Nanobody design against a MerR family transcriptional regulator

The surface that the nanobody covered on this MerR family transcriptional regulator consisted of helices and adjoining loops, with a mix of nonpolar and charged side chains. All structures and binding effects here are model predictions, not experimental findings.

Target sequence, possibly a single domain: MVDLDGDLTRKTWTVAEAAEAAGVDPSVIRQWKCRGKLQPVNPGRGRPRFRAIDVLKAEADTRDRAHRAA

Starting nanobody: QVQLVESGGGLVQAGGSLRLSCAASGSISNYYRVGWYRQAPGKQRELVAAITVFGMEKYADSVKGRFTISRDNAKNTVYLQMNSLKPGDTAVYYCNLVRAGVDGIEHYWGQGTQVTVSS

Modelled complex:
Amino acid sequence: MVDLDGDLTRKTWTVAEAAEAAGVDPSVIRQWKCRGKLQPVNPGRGRPRFRAIDVLKAEADTRDRAHRAA
Amino acid sequence: QVQLVESGGGLVQAGGSLRLSCAASGSISNYYRVGWYRQAPGKQRELVAAITVFGMEKYADSVKGRFTISRDNAKNTVYLQMNSLKPGDTAVYYCNLVRAGVDGIEHYWGQGTQVTVSS
Repeated sequence: MVDLDGDLTRKTWTVAEAAEAAGVDPSVIRQWKCRGKLQPVNPGRGRPRFRAIDVLKAEADTRDRAHRAA
Repeated sequence: QVQLVESGGGLVQAGGSLRLSCAASGSISNYYRVGWYRQAPGKQRELVAAITVFGMEKYADSVKGRFTISRDNAKNTVYLQMNSLKPGDTAVYYCNLVRAGVDGIEHYWGQGTQVTVSS
């Protein structure tokens, strides 16, 4: 269900906002970008911004990998 | 803005169970994280449990295996099932909803419900 006020596919976050939302250090967001796990909506243009839903998906995928490795 | 009403708190014997509810005045489907925090007298507010839009659950170590968070988007309600309660769980429990705002991130809080666990 997509709500225009909370549309996670249309809303974007800075590195700082993404870090807060995912509960990780900003360096982790930059690492996800570097590894291609998280792609900015504005590649090569100024400070990176990410779709909110992509940040949350990246968090979920990382947590699943950590659980399997434990 | 959304209004949150917690219920289900009260006095319970150690080993007992309580189910907290947080009823929202509007749709909760656009909140990417919903959660419960608690604050005991003289202590900092701490996360108890949270669940994301993808169903990923987070719990404080002290409640893992005893507490279960859930959300019901159709009823605009967040629940916390608390089993095997201990006196150390005594606190005011706060509902928290988090969404992507027009600018940044928006947090919404309830007024809290008291949970008291007697030995």

Numbering is sequential along each chain and follows no antibody scheme. Each trial made replacements in the baseline, the best design up to that point. The first baseline was the starting nanobody, which could not be placed reliably on the target.

In trial 1, the takeaway for N30->S + F54->Y was that predicted binding deteriorated. These replacements shortened a polar side chain in CDR1 and added a hydroxyl in CDR2. The binding position remained uncertain, so no contacts could explain the result, and both were dropped.

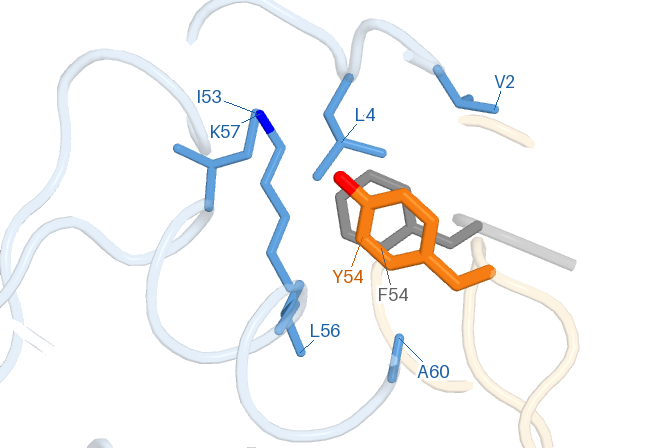
F54->Y with target L56, K57 and A60, showing the old side chain in gray, the new one in orange and target residues in blue. Only one of the repeated predictions is pictured each time, with dashes for its possible hydrogen bonds; some don't hold up in repeat predictions, and the text doesn't count them.

In trial 2, the Y32->D + G101->N variant had weaker predicted binding than the baseline. CDR1 traded a ring for a carboxylate and CDR3 lost a flexible glycine. No dependable interface emerged to interpret, and the baseline stood.

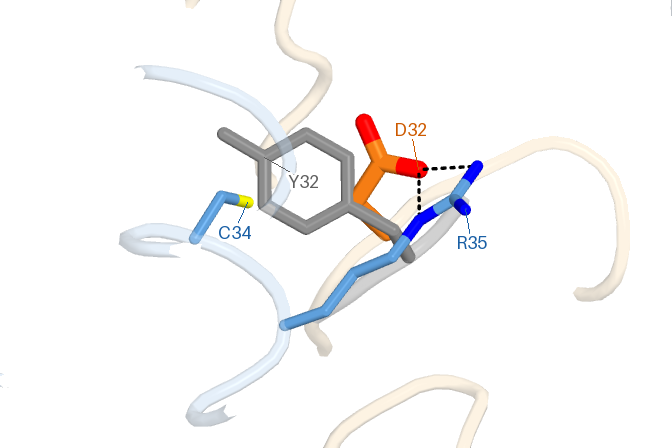
Y32->D with target C34 and R35, the old binder overlaid on the new pose.

Trial 3's variant, N30->K + V53->P, was expected to bind the target worse. A positive charge in CDR1 and a rigid proline in CDR2 left the placement unresolved, and neither was kept.

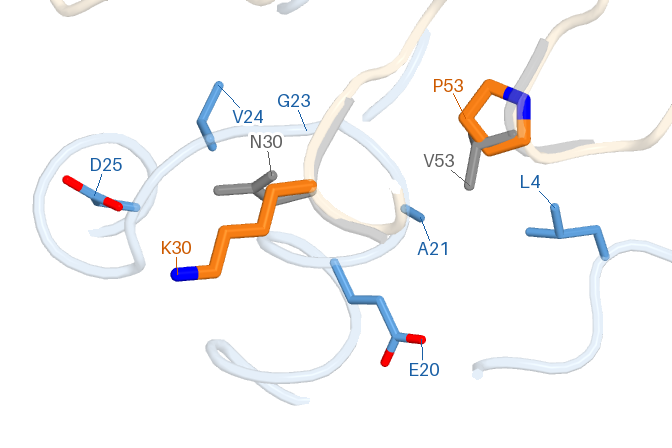
N30->K + V53->P with target L4, E20 and D25, the old binder overlaid on the new pose.

In a word, the prediction for trial 4, Y32->L + V53->W, was worse. An aliphatic side chain in CDR1 and a bulky ring in CDR2 also produced no clear binding position, so the starting nanobody remained the baseline.

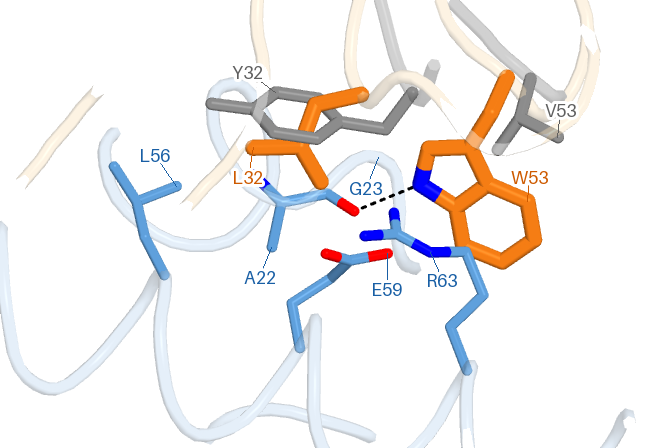
Y32->L + V53->W with target L56, E59 and R63, the old binder overlaid on the new pose.

For trial 5, Y32->F + I105->P, the takeaway was that predicted binding improved greatly. The nanobody now had a well-defined position. Its F32 in CDR1 rested against target L8, W13, A21 and L56, while its P105 in CDR3 lay against target W13, E17, E20 and A21. Removing the tyrosine hydroxyl plausibly suited the nonpolar patch, and proline may have steadied CDR3, but their contributions could not be separated. Both entered the baseline.

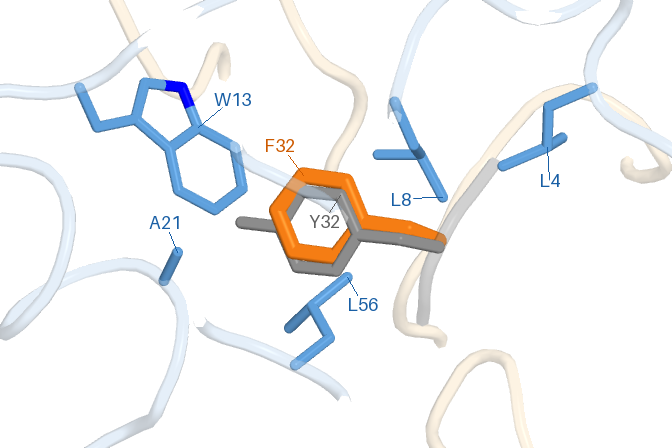
Y32->F with target L8, W13, A21 and L56.

In trial 6, the S29->N + N30->H + V102->D + D103->F variant had stronger modelled binding than the baseline. In CDR3, V102 had only grazed target K11, whereas D102 lay against it and formed a salt bridge. Binder F103 removed a negative charge near target E17, and the two CDR1 positions stayed in light contact with the target's N-terminal end. Binder A100 gained packing against target D7 and W13, and binder G101 a backbone hydrogen bond to that tryptophan. The closer CDR3 fit may have outweighed the loss of binder F32's contact with target A21 and binder K58's bonds to target A22 and E59. All four replacements were kept.

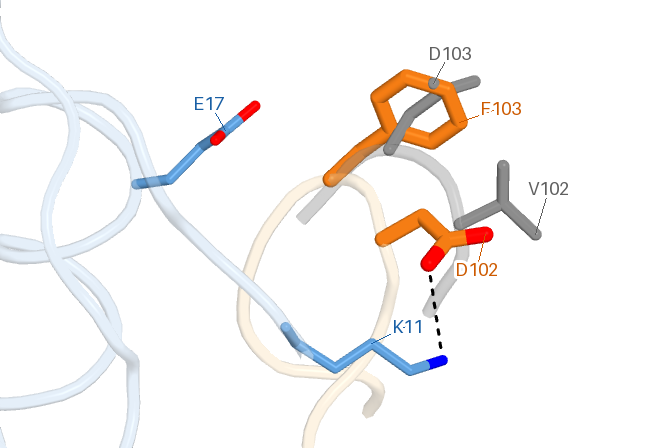
V102->D + D103->F with target K11 and E17.

Trial 7's variant, N29->S + F103->D, was predicted to bind worse. Both restored residues made only glancing contacts, but binder D103 returned an acid to the neighborhood of target E17, and binder A100 lost its packing against target W13. These changes may have cost more than was gained elsewhere, including a recovered salt bridge from binder K58 to target E59. The baseline stood.

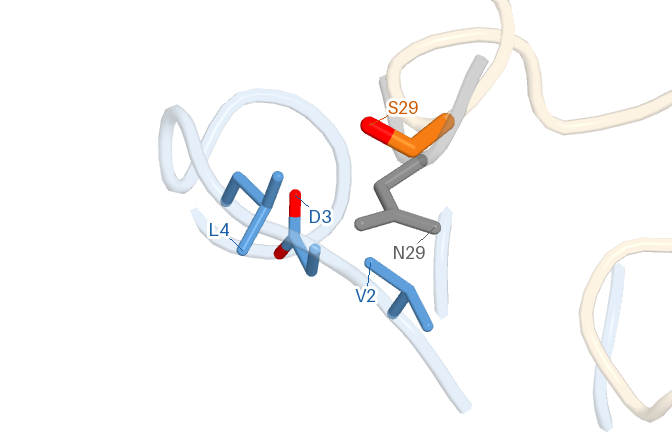
N29->S with target V2, D3 and L4.

Summed up, the prediction for trial 8, G101->Q + G104->A, was far worse. In CDR3, G101 had bonded through its backbone to target W13, and G104 had brushed target W13 and E17. The variant could no longer be placed reliably, suggesting that the loop needed glycine's small size or flexibility at one or both sites. Both glycines stayed.

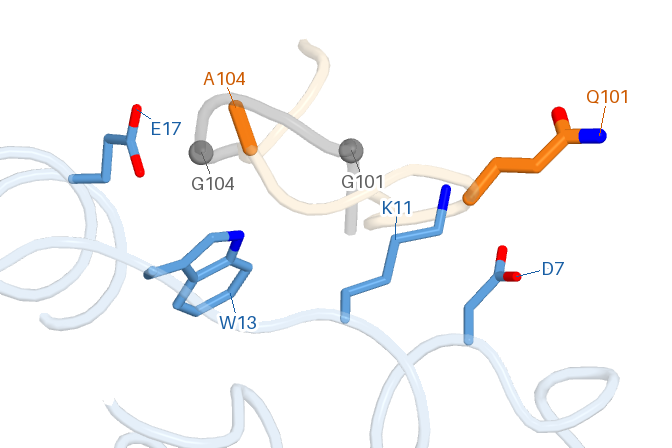
G101->Q + G104->A with target W13 and E17, the variant overlaid on the earlier design's pose.

The takeaway for trial 9, F32->Y + G104->E, was that computed binding deteriorated sharply. The binding position became uncertain, and both replacements were discarded. The restored hydroxyl may have fitted poorly among target L8, W13 and L56, or the new glutamate may have been crowded or repelled near target E17.

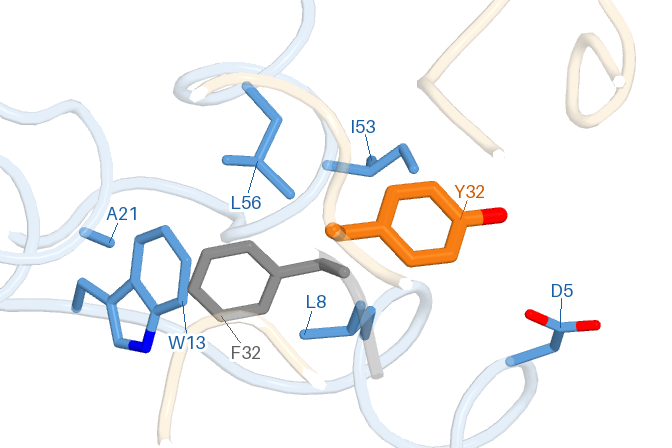
F32->Y with target L8, W13 and L56.

In trial 10, the R99->Y + D102->Q variant had far weaker predicted binding than the baseline. The CDR3 salt bridges from R99 to target D7 and from D102 to target K11 gave way to faint contacts. Some packing was lost too, including binder F32 against target L8, and new backbone hydrogen bonds from binder N29 and A100 apparently did not compensate. Charge pairing seemed important here, though neither bridge was tested alone. The charged residues stayed.

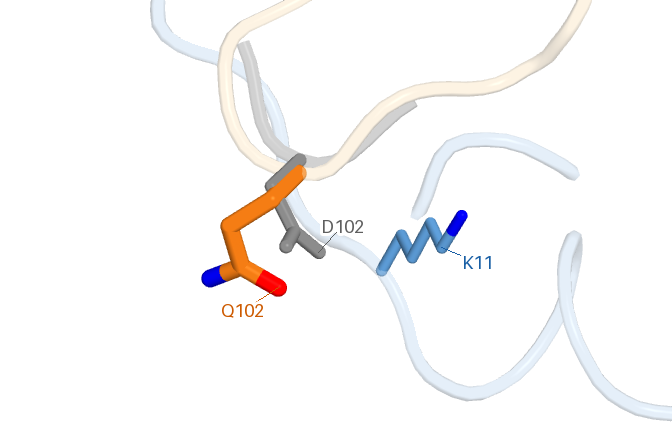
D102->Q with target K11.

Trial 11's variant, M56->D + F103->D, was expected to bind about the same. In CDR2, M56 had rested against target A60 and R63, while D56 formed a salt bridge with that arginine but sat near target D64. Binder D103 likewise faced a like charge in target E17. Binder R99 gained a bridge to target D5, and binder A100 lost its packing against target D7 and W13. Gains and losses may have cancelled, and the baseline was unchanged.

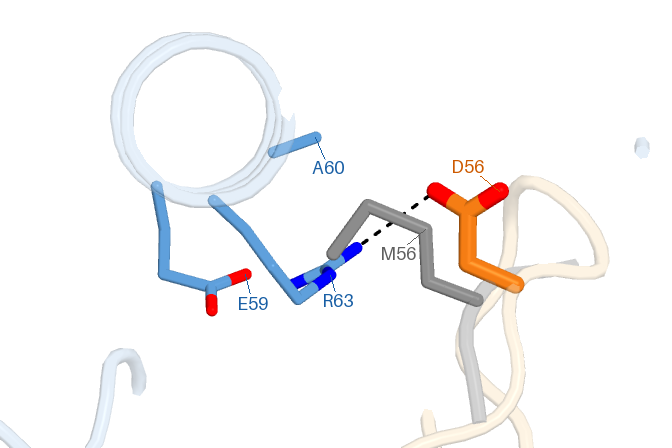
M56->D with target E59, A60 and R63.

In a word, the prediction for trial 12, F54->Y + E57->W, was better. In CDR2, Y54 covered target L56, K57 and A60 as phenylalanine had. Binder E57's backbone hydrogen bond to target R63 disappeared, and the new tryptophan only skimmed target A22, G23, E59 and R63. Binder M56 exchanged its packing against that arginine for a backbone hydrogen bond. Removing an acid near target E59 may have helped, but the contacts did not clearly explain the gain. Both replacements were kept, including the tyrosine dropped in a different context in trial 1.

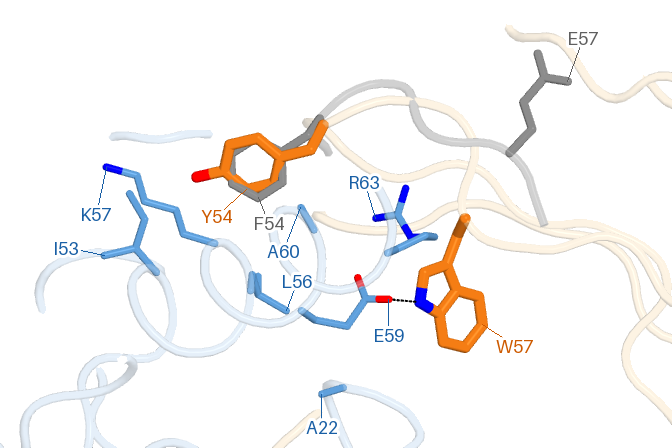
F54->Y + E57->W with target L56, K57, E59, A60 and R63.

For trial 13, N29->V + D102->I, the takeaway was that predicted binding deteriorated greatly. Binder V29 made a backbone-to-backbone hydrogen bond with target D3, where asparagine had no lasting contact, but binder I102 could not keep the salt bridge to target K11. The nanobody shifted, losing the hold of its A100 and G101 on target W13 and of its M56 on target R63. As in trial 10, losing the aspartate was a likely cause. Neither replacement was kept.

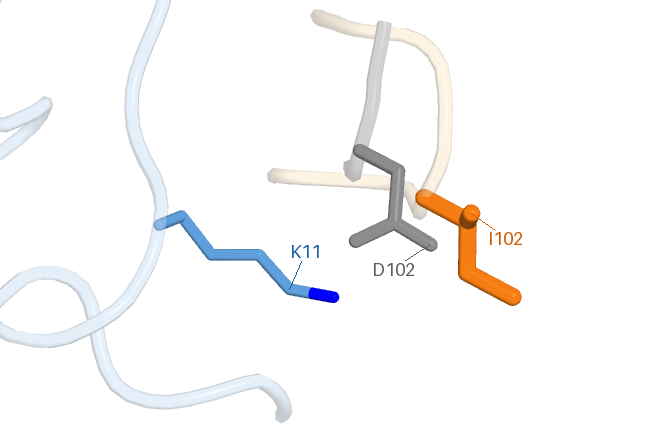
D102->I with target K11.

In trial 14, the W57->Q + A100->V + F103->Y + P105->H variant had far weaker modelled binding than the baseline. It lacked a dependable binding position and was set aside. Binder W57 and F103 had made only light contacts, whereas binder A100 had fitted against target D7 and W13, and binder P105 against target E20 and A21. Larger side chains at those last two sites may have disrupted CDR3, although no single cause was isolated.

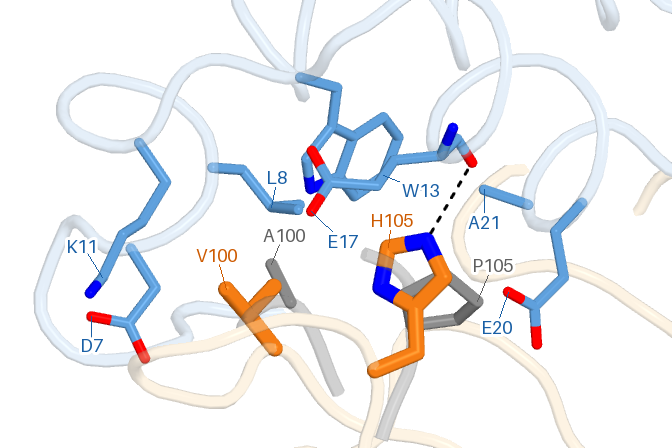
P105->H + A100->V with target D7, W13, E20 and A21.

Trial 15's variant, F32->I + A100->F, was predicted to bind far worse. It removed the ring lying against target L8, W13 and L56 and put a bulky one where alanine had met target D7 and W13. Either lost packing or crowding could explain why its placement became unclear. The baseline stood.

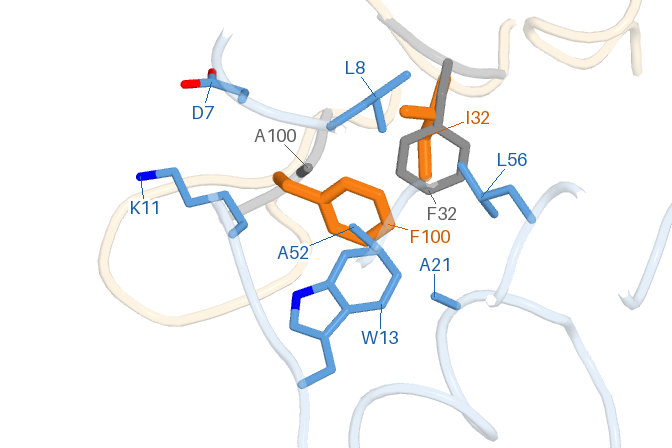
A100->F + F32->I with target D7, L8, W13 and L56, the variant overlaid on the earlier design's pose.

Summed up, the prediction for trial 16, R33->W + G104->H, was far worse. In CDR1, R33 had hydrogen-bonded to the backbone of target A21, a reach that tryptophan may have lacked, while histidine added bulk near target W13 and E17. As with the other variants replacing binder G104, no reliable interface remained, and the pair was dropped.

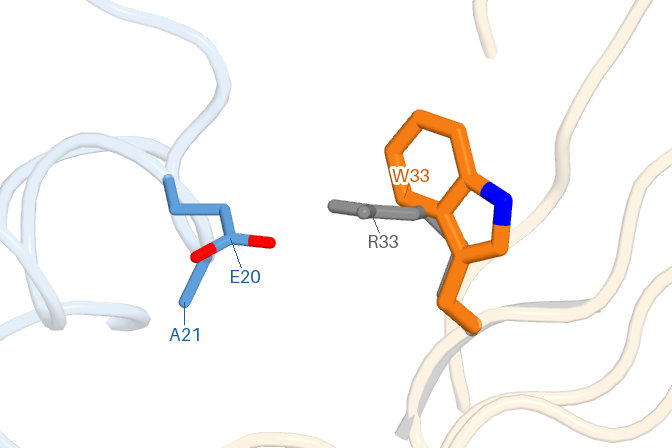
R33->W with target E20 and A21, the variant overlaid on the earlier design's pose.

The best design came from trial 12 and carried S29->N + N30->H + Y32->F + F54->Y + E57->W + V102->D + D103->F + I105->P. It had a confidently modelled interface and far better predicted binding than the starting nanobody.

Final nanobody: QVQLVESGGGLVQAGGSLRLSCAASGSINHYFRVGWYRQAPGKQRELVAAITVYGMWKYADSVKGRFTISRDNAKNTVYLQMNSLKPGDTAVYYCNLVRAGDFGPEHYWGQGTQVTVSS

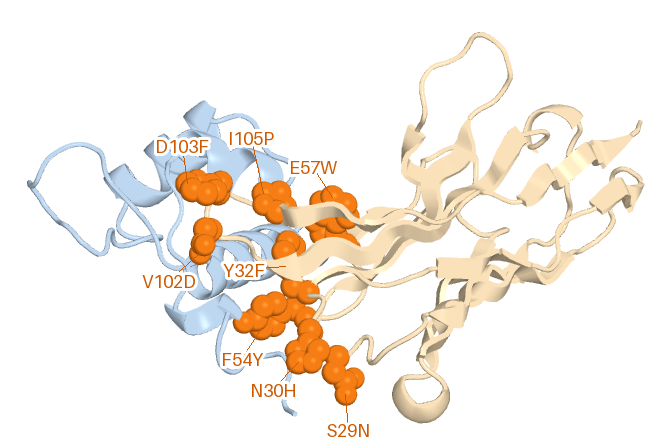
The whole final complex, with the target pale blue, the binder pale orange and side chains that differ from the start as orange spheres.

The predictions favored a binder with phenylalanine at 32 against target L8, W13 and L56, and with complementary charges in CDR3: arginine at 99 for target D7 and aspartate at 102 for target K11. They also favored a compact CDR3, with A100, G101 and G104 near target W13 and P105 against target E20 and A21. Binder V53 on target L4 and an aromatic ring at binder position 54 on target L56, K57 and A60 extended the packing, while binder R33 and M56 supplied hydrogen bonds. Because replacements always came in groups, these individual preferences remained inferences. On that evidence, the changes to avoid were a hydroxyl or loss of the ring at binder position 32, neutral residues at 99 and 102, and added bulk at 100, 101, 104 or 105.